Substitutions in an antibody Fv against a copper binding protein from Candidatus Ishikawaella capsulata

The site on this copper binding protein posed a problem of mixed chemistry. Its largely helical surface set lysines and glutamates beside a methionine and leucines, so a binder had to accommodate charges of both signs while covering the nonpolar side chains among them. The structures and binding effects described here are all computed estimates that would need confirming by experiment.

Target sequence: MAYLTKEIYLMEVQSAIIVWCTVPDQATAEMLAKETLKEKITTCVTILPHVKSIYLWENNIVTSDELQMLFKGNACHQQELFKLIKKLHPYKLPEIFSILIDSGEAKYLTWLY

Starting Fv: VH: EVQLVESGGGLVQPGGSLRLSCAASGFTFSNKDMHWVRQAPGKGLEWVGLIDPSDGSTIYDPKFQDRATISADNSKNTAYLQMNSLRAEDTAVYYCARYRAVSLDYWGQGTLVTVSS VL: DIQMTQSPSSLSASVGDRVTITCRASRDIKNYLNWYQQKPGKAPKVLIYYAKKLEEGVPSRFSGSGSGTDYTLTISSLQPEDFATYYCLQNYDDLLTFGQGTKVEIK

The two are predicted to dock like this:
């Protein structure tokens, strides 16, 4: 029991997440990707160009041209990642949330960790 | 409670060497670039170089490339600056600073190196 | 090597004045521009990062503006504690470059 308990304690459960964040332009996307990768709190950042955000604001439908960022990495870095993105983001209320990766190809998930 | 503490300053003769230390605490040392910046008395800030402690890679301002060496010891959370062939114009306060989030966000108090005969 | 030209080198102003300090880079630095304040005998302190972002705890009278090669630090209403030397820093490439500094003296 003690032997197994120590081994289980040292083998942390690994979870992968995708953090979603929209940004207004390519320069912001590249800066955020570079800085978050530099701190090693994300492993891979995918940038989807040419997205539109459509929403109600003060009773008007607003359309914004943006880019969608996907920060993929170990869930243990989630709070640091949120803080760094918020610190660098040009918006006062940026879109920042995470989605748990339920499953994936084993070698790819191991690389994300 | 990030802290950076430089040490190793003092009086050095021309042609001599210095080895400065920057002891870090309150953050993950191995994934933050550490920078050295100096300031001669009454003068502006001058960037010397940096180290990435995760892989030991370094970048220097060309004017120091041939006589400065920056290193790091992750087991001690400490960065070092070695400079050789010192001259009077190397008299300065030497700072270490942490790079994070597009800035040098924390600086040590500095250590004075005086090069005089 | 990116060169930074900061102006003016010094200025005198009264409490309440609007103060403007400029930096020009030798090429487009894509908003990778910091502003630092240094008081005598102290280490520099970051005020503004990424051209316009205000560091936490820095008074809102400080603001950054500009893009490309031309950047400005503005102090909207100078206070006695703003007596200091101000530096810009580019960190667009791997070789960081400070401006020469601007000494702000209170009349």
């Amino acid at each position: 029991m003690a032997y197994l308990t120590k081994e289980i304690y040292l083998m942390e459960v690994q979870s992968a997440i995708i953090v979603w964040c929209t940004v207004p332009d390519q320069a912001t996307a590249e800066m955020l990707a570079k800085e978050t990768l530099k701190e090693k709190i994300t492993t891979c950042v995918t940038i989807l160009p040419h997205v539109k955000s459509i929403y109600l604001w003060e009773n008007n439908i607003v359309t914004s041209d943006e880019l969608q960022m996907l920060f993929k990495g170990n869930a243990c870095h989630q709070q640091e990642l949120f803080k760094l993105i918020k610190k660098l983001h040009p918006y006062k209320l940026p879109e920042i949330f995470s989605i748990l990766i339920d499953s994936g190809e084993a070698k790819y998930l191991t690389w994300l960790y | 409670e990030v802290q950076l503490v430089e040490s190793g300053g003092g009086l050095v003769q021309p042609g001599g060497s210095l080895r400065l230390s920057c002891a870090a605490s309150g953050f993950t040392f191995s994934n933050k670039d550490m920078h050295w910046v100096r300031q001669a008395p009454g003068k502006g800030l001058e960037w010397v170089g940096l180290i990435d402690p995760s892989d030991g890679s370094t970048i220097y301002d060309p004017k120091f490339q041939d006589r400065a060496t920056i290193s790091a010891d992750n087991s001690k959370n400490t960065a070092y600056l070695q400079m050789n062939s010192l001259r009077a114009e190397d008299t300065a306060v030497y700072y270490c600073a942490r790079y994070r989030a597009v800035s040098l966000d924390y600086w040590g108090q500095g250590t004075l190196v005086t090069v005089s005969s | 090597d990116i060169q930074m030209t900061q102006s003016p080198s010094s200025l005198s102003a009264s409490v309440g004045d609007r103060v403007t300090i400029t930096c020009r880079a030798s090429r487009d630095i894509k908003n990778y521009l910091n502003w630092y304040q240094q008081k005598p005998g102290k280490a520099p302190k970051v005020l503004i990062y990424y051209a316009k972002k205000l560091e936490e705890g820095v008074p809102s009278r400080f603001s950054g503006s500009g893009s490309g090669t031309d950047y400005t630090l503005t102090i909207s209403s100078l206070q006695p504690e703003d007596f200091a030397t101000y530096y810009c820093l580019q960190n667009y490439d791997d070789l960081l470059t400070f401006g020469q500094g601007t000494k702000v003296e209170i009349k």

HC and LC mark the binder's heavy and light chains, each numbered sequentially, and residues without a prefix belong to the target. A script chose the substitutions. Each variant was built on, and compared with, the best design up to that point, called the parent.

The first variant carried LC E55→W, in CDR-L2, where the glutamate had formed a salt bridge with K87. As I read the prediction, this was a large loss for binding, and the parent was kept. No reliable bound arrangement emerged. Tryptophan has no negative charge to offer the lysine and needs much more room, and either difference could have been responsible.

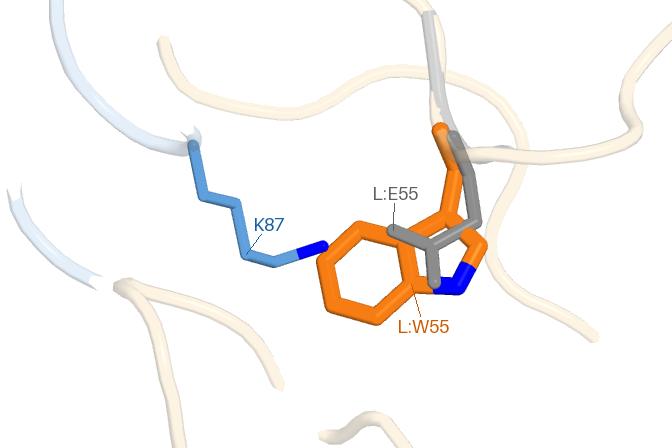
LC E55→W near target K87, overlaid on the parent's pose, with the old side chain in gray, the new one in orange and the target in blue. Each close-up shows one of several predicted models, with close polar atoms joined by dashes; a bond that most other predictions lack is treated as absent in the text.

LC Y50→S replaced a CDR-L2 tyrosine that had rested against M31. In silico, affinity fell far below the parent's, and the substitution was dropped. The model could not place this variant with confidence. Methionine packs well against aromatic rings, and serine, though it keeps a hydroxyl, was probably too small to cover it.

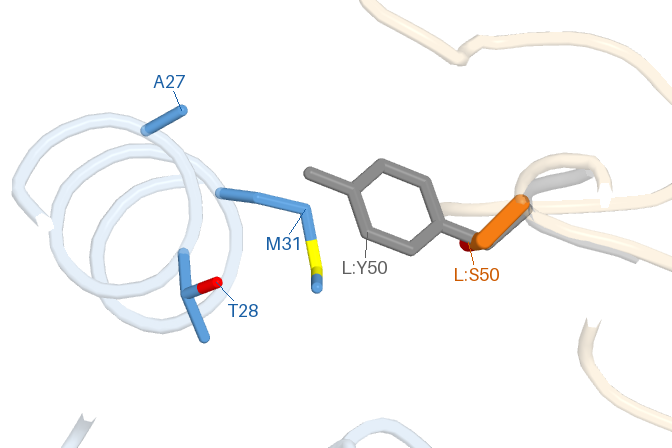
LC Y50→S overlaid on the parent's pose, with target A27, T28 and M31.

HC D33→E lengthened an acidic side chain in CDR-H1 that had been paired with K38. With this substitution the binder was expected to bind more tightly, and the variant became the parent. The glutamate formed the same salt bridge, so no new partner explained the gain. Its extra methylene may have let the carboxylate meet the lysine with less strain.

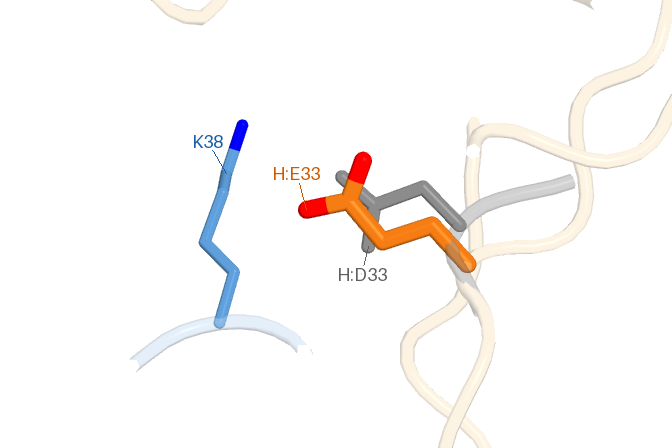
HC D33→E with target K38.

The next variant combined LC Y49→L and LC E55→Y. The framework tyrosine LC Y49 had hydrogen-bonded to the backbone of K87 and lain against K87 and L88, while LC E55 had paired with the charge of K87. The predicted result was a steep regression from the parent, which stayed in place. There was no trustworthy complex to inspect. Leucine cannot make the side-chain hydrogen bond and tyrosine cannot make the salt bridge, so the grip on K87 was probably weakened from both sides, though the two effects could not be separated.

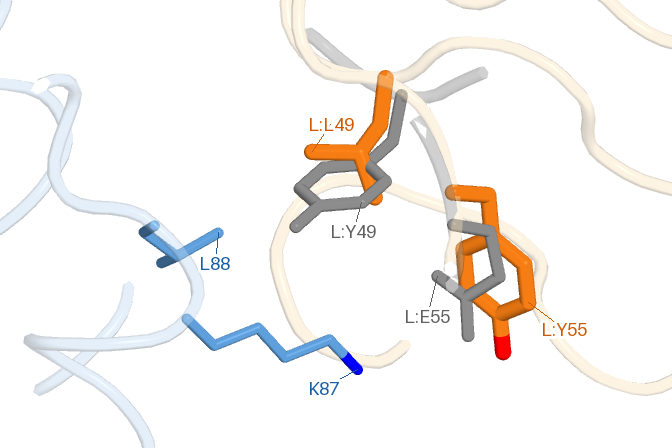
LC Y49→L and LC E55→Y with target K87 and L88.

HC A101→L enlarged a CDR-H3 residue that had sat against K87 and L88. To my eye the prediction showed a severe loss for binding, and the alanine was retained. The variant had no well-defined pose. Leucine might seem a natural partner for L88, but the alanine probably filled a tight space where a branched side chain would hold the surfaces apart.

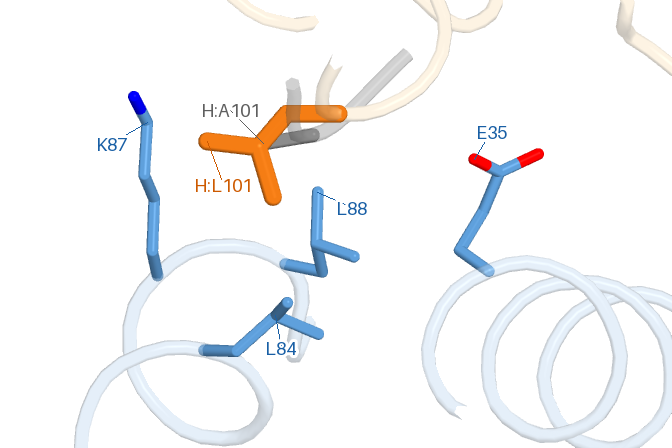
HC A101→L with target E35, L84, K87 and L88.

HC R100→H was made together with LC Y50→D. The CDR-H3 arginine had packed against E39 and formed a salt bridge with it, while also lying near the like charge of K87, and the tyrosine had covered M31. Computed affinity declined sharply relative to the parent, and neither substitution was kept. No convincing pose was found. Losing the LC Y50 ring had already been costly with serine and might have been enough here, which left the effect of the histidine unknown.

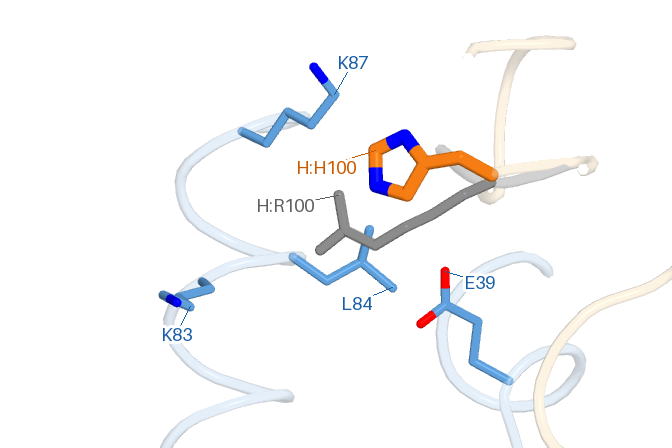
HC R100→H overlaid on the parent's pose, with target E39, K83, L84 and K87.

LC K30→N removed a positive charge from CDR-L1, at a position with no consistent target contact. The binder was expected to bind about as tightly as before, so the parent was unchanged. The asparagine found no steady partner either, which suggested that neither polar side chain contributed much from the rim of the interface.

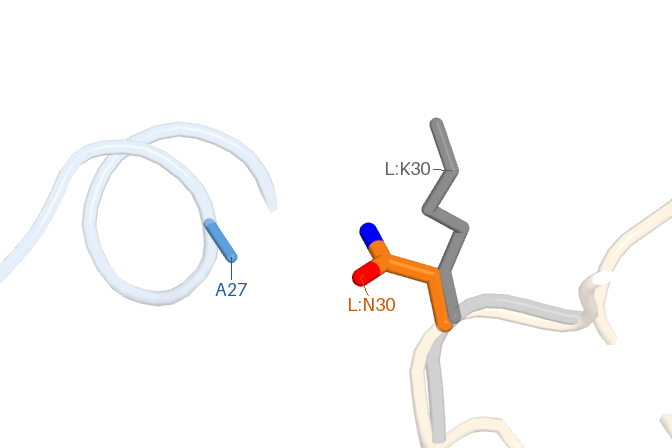
LC K30→N with target A27.

HC Y99→D replaced a CDR-H3 tyrosine that had leaned on E35 and hydrogen-bonded to it. This went down as a major predicted regression, and the tyrosine stayed. The binding geometry could not be established. Aspartate gave up both the ring and the hydroxyl donor, and would probably have set a negative charge beside the glutamate.

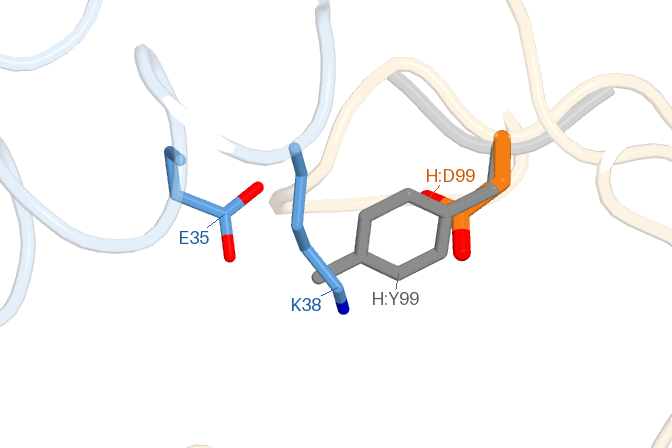
HC Y99→D overlaid on the parent's pose, with target E35 and K38.

HC R100→Y exchanged the arginine that had paired with E39, close to K87, for a neutral aromatic residue. I read the prediction as a gain for binding, and this variant became the parent. The tyrosine packed against E39, L84 and K87. The arginine's salt bridge was gone, as was a hydrogen bond from HC N31 to the backbone of E39. Broader packing and relief of the repulsion from K87 apparently outweighed both losses. Between opposite charges, a ring can lie along the hydrocarbon parts of both side chains and repel neither.

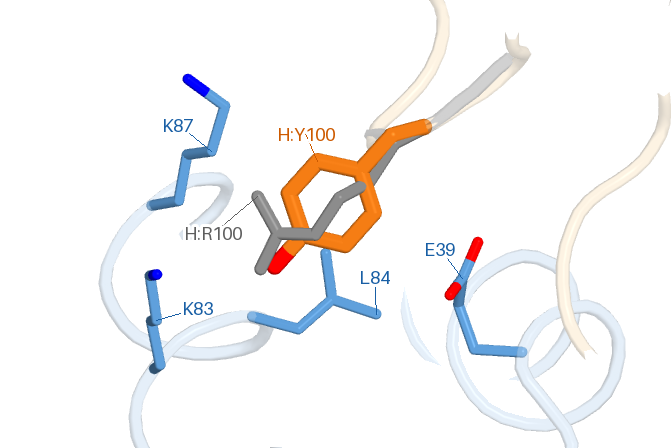
HC R100→Y with target E39, K83, L84 and K87.

HC D52→S took away a CDR-H2 carboxylate that, in the parent, formed a salt bridge with K40. In silico, affinity was on par with the parent's, and the substitution was not carried forward. The serine made no lasting contact with the target. K40 lies in a loop, and if the pair was exposed to water it may have been worth little more than the solvation it displaced.

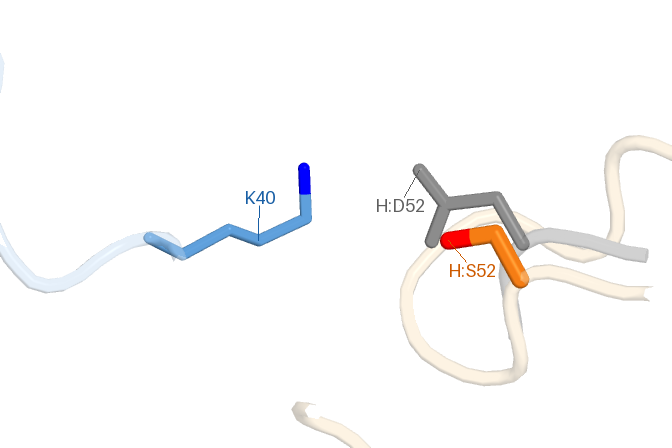
HC D52→S with target K40.

LC E55→D shortened the acidic partner of K87. With aspartate there, the binder was predicted to bind about equally well, and the parent was retained. The salt bridge survived, and elsewhere HC S54 came to rest against K40. Taken with the tryptophan and tyrosine variants, this suggested that the position called for a compact acidic group, with some latitude in length.

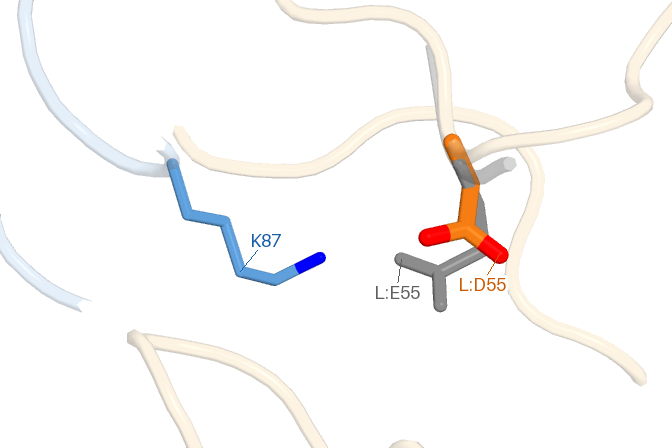
LC E55→D with target K87.

HC V102→T was paired with LC K30→V. The CDR-H3 valine had packed against M31, E35 and L88 and hydrogen-bonded to E35 through its backbone, whereas the lysine had no regular contact. The pair registered as a predicted improvement on the parent, and both substitutions were carried forward. The threonine kept the backbone hydrogen bond and the packing on M31 and E35, but not the contact with L88. LC V30 only grazed A27, and HC S54 settled against K40. Threonine keeps valine's branched shape and may have been more comfortable beside a glutamate, but the contacts did not clearly explain the gain, and neither substitution was tested alone.

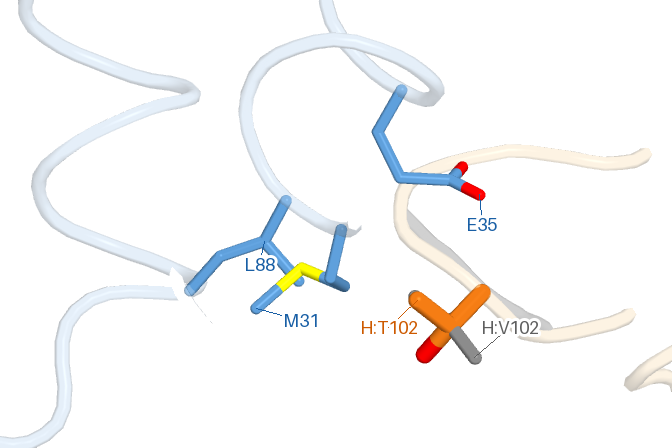
HC V102→T with target M31, E35 and L88.

HC Y99→Q put a flexible amide in place of the tyrosine that packed on E35 and hydrogen-bonded to it. By my reading this was a predicted loss for binding, and it was not adopted. The glutamine merely brushed E35, K38 and E39, without the hydrogen bond. Although it avoided aspartate's negative charge, it still fell short, which suggested that the ring mattered both as a packing surface and as a rigid support for the hydroxyl.

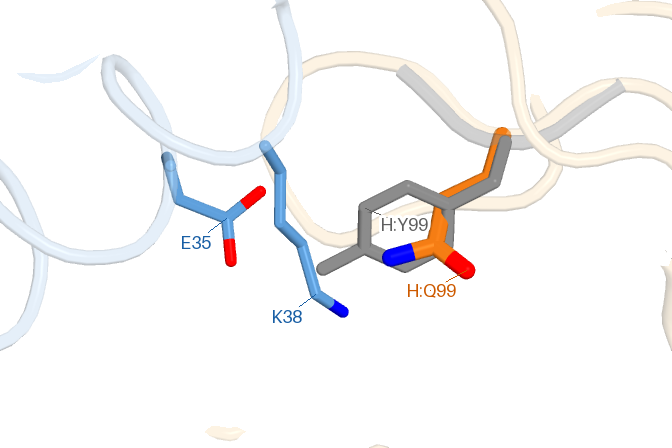
HC Y99→Q with target E35 and K38.

HC Y99→L and HC Y100→R changed neighboring tyrosines, the first of which had engaged E35 and the second E39, L84 and K87. Modelled affinity dropped far below that of the parent, which was kept. The variant could not be positioned reliably. Arginine reversed an earlier gain, yet earlier designs had held a pose with it. Leucine's inability to hydrogen-bond to E35 therefore probably contributed, although the shares could not be assigned.

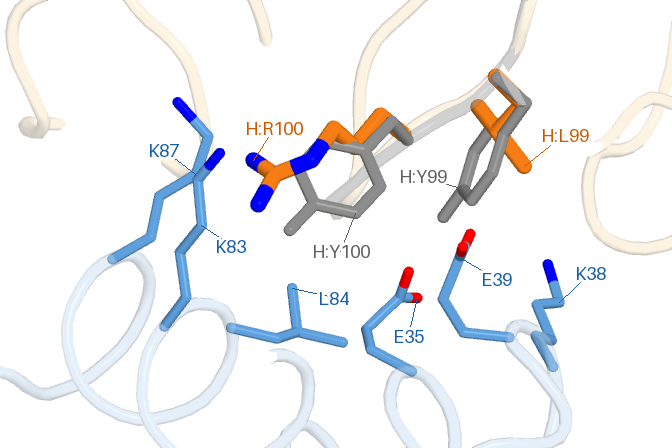
HC Y99→L and HC Y100→R overlaid on the parent's pose, with target E35, K38, E39, K83, L84 and K87.

HC S57→N altered a CDR-H2 residue that had no stable contact with the target. The binder was expected to bind about as tightly as the parent, and the serine was left in place. The asparagine also stayed clear of the target, while HC S54 lost its packing against K40. That contact had now come and gone with little predicted effect, so it seemed a minor one.

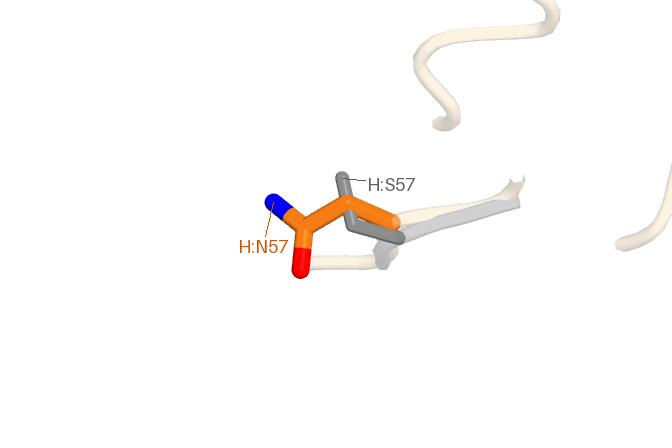
HC S57→N, with no target residue near enough to be drawn.

HC Y100→G was combined with LC Y50→R. The first tyrosine had spanned E39, L84 and K87, and the second had lain against M31. The computed outcome was a large regression from the parent, and both tyrosines were retained. No dependable pose was obtained. Glycine offers no side chain for packing and may have loosened CDR-H3, while arginine would have brought a charge up to the methionine. Either could have accounted for the decline.

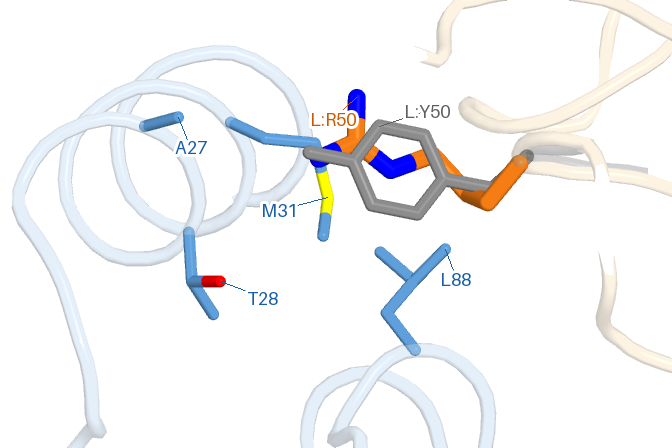
LC Y50→R overlaid on the parent's pose, with target A27, T28, M31 and L88.

The best design overall carried HC D33→E, HC R100→Y, HC V102→T and LC K30→V. It was predicted to bind far better than the starting Fv, and its interface was modelled with confidence.

Final Fv: VH: EVQLVESGGGLVQPGGSLRLSCAASGFTFSNKEMHWVRQAPGKGLEWVGLIDPSDGSTIYDPKFQDRATISADNSKNTAYLQMNSLRAEDTAVYYCARYYATSLDYWGQGTLVTVSS VL: DIQMTQSPSSLSASVGDRVTITCRASRDIVNYLNWYQQKPGKAPKVLIYYAKKLEEGVPSRFSGSGSGTDYTLTISSLQPEDFATYYCLQNYDDLLTFGQGTKVEIK

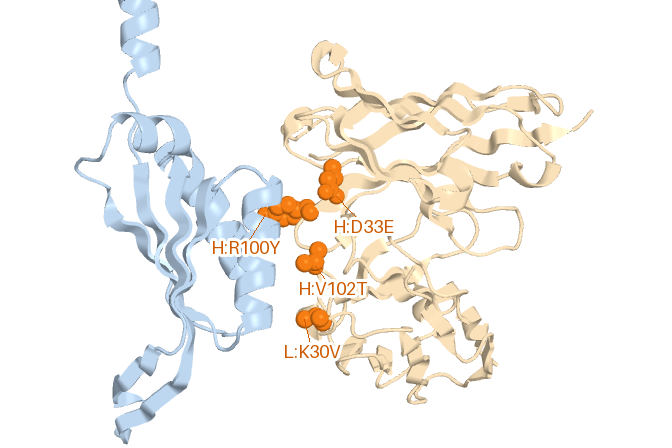
The final complex, with the target in pale blue, the binder in pale orange and the side chains that differ from the start as orange spheres.

The predictions favored tyrosines over the target's nonpolar surfaces and along its long charged side chains: LC Y50 on M31, HC Y99 on E35 with a hydrogen bond, and HC Y100 across E39, L84 and K87. LC Y49 also belonged to this group, against K87 and L88, though it was changed only as part of a pair. Between these rings, the favored residues were compact, with alanine at HC 101 and threonine, adopted alongside LC V30, at HC 102.

Acidic residues were favored opposite the helical lysines, with glutamate at HC 33 for K38 and either glutamate or aspartate at LC 55 for K87. LC Y32 on M31, HC K32 paired with E39, and LC K53 reaching the backbone of K87 and H89 completed the main contacts but were never varied. HC 52, HC 57 and LC 30 appeared more tolerant. The predictions argued against giving up the interface tyrosines, adding bulk at HC 101, replacing the LC 55 acid with an aromatic residue, or placing a like charge beside E35 or K87.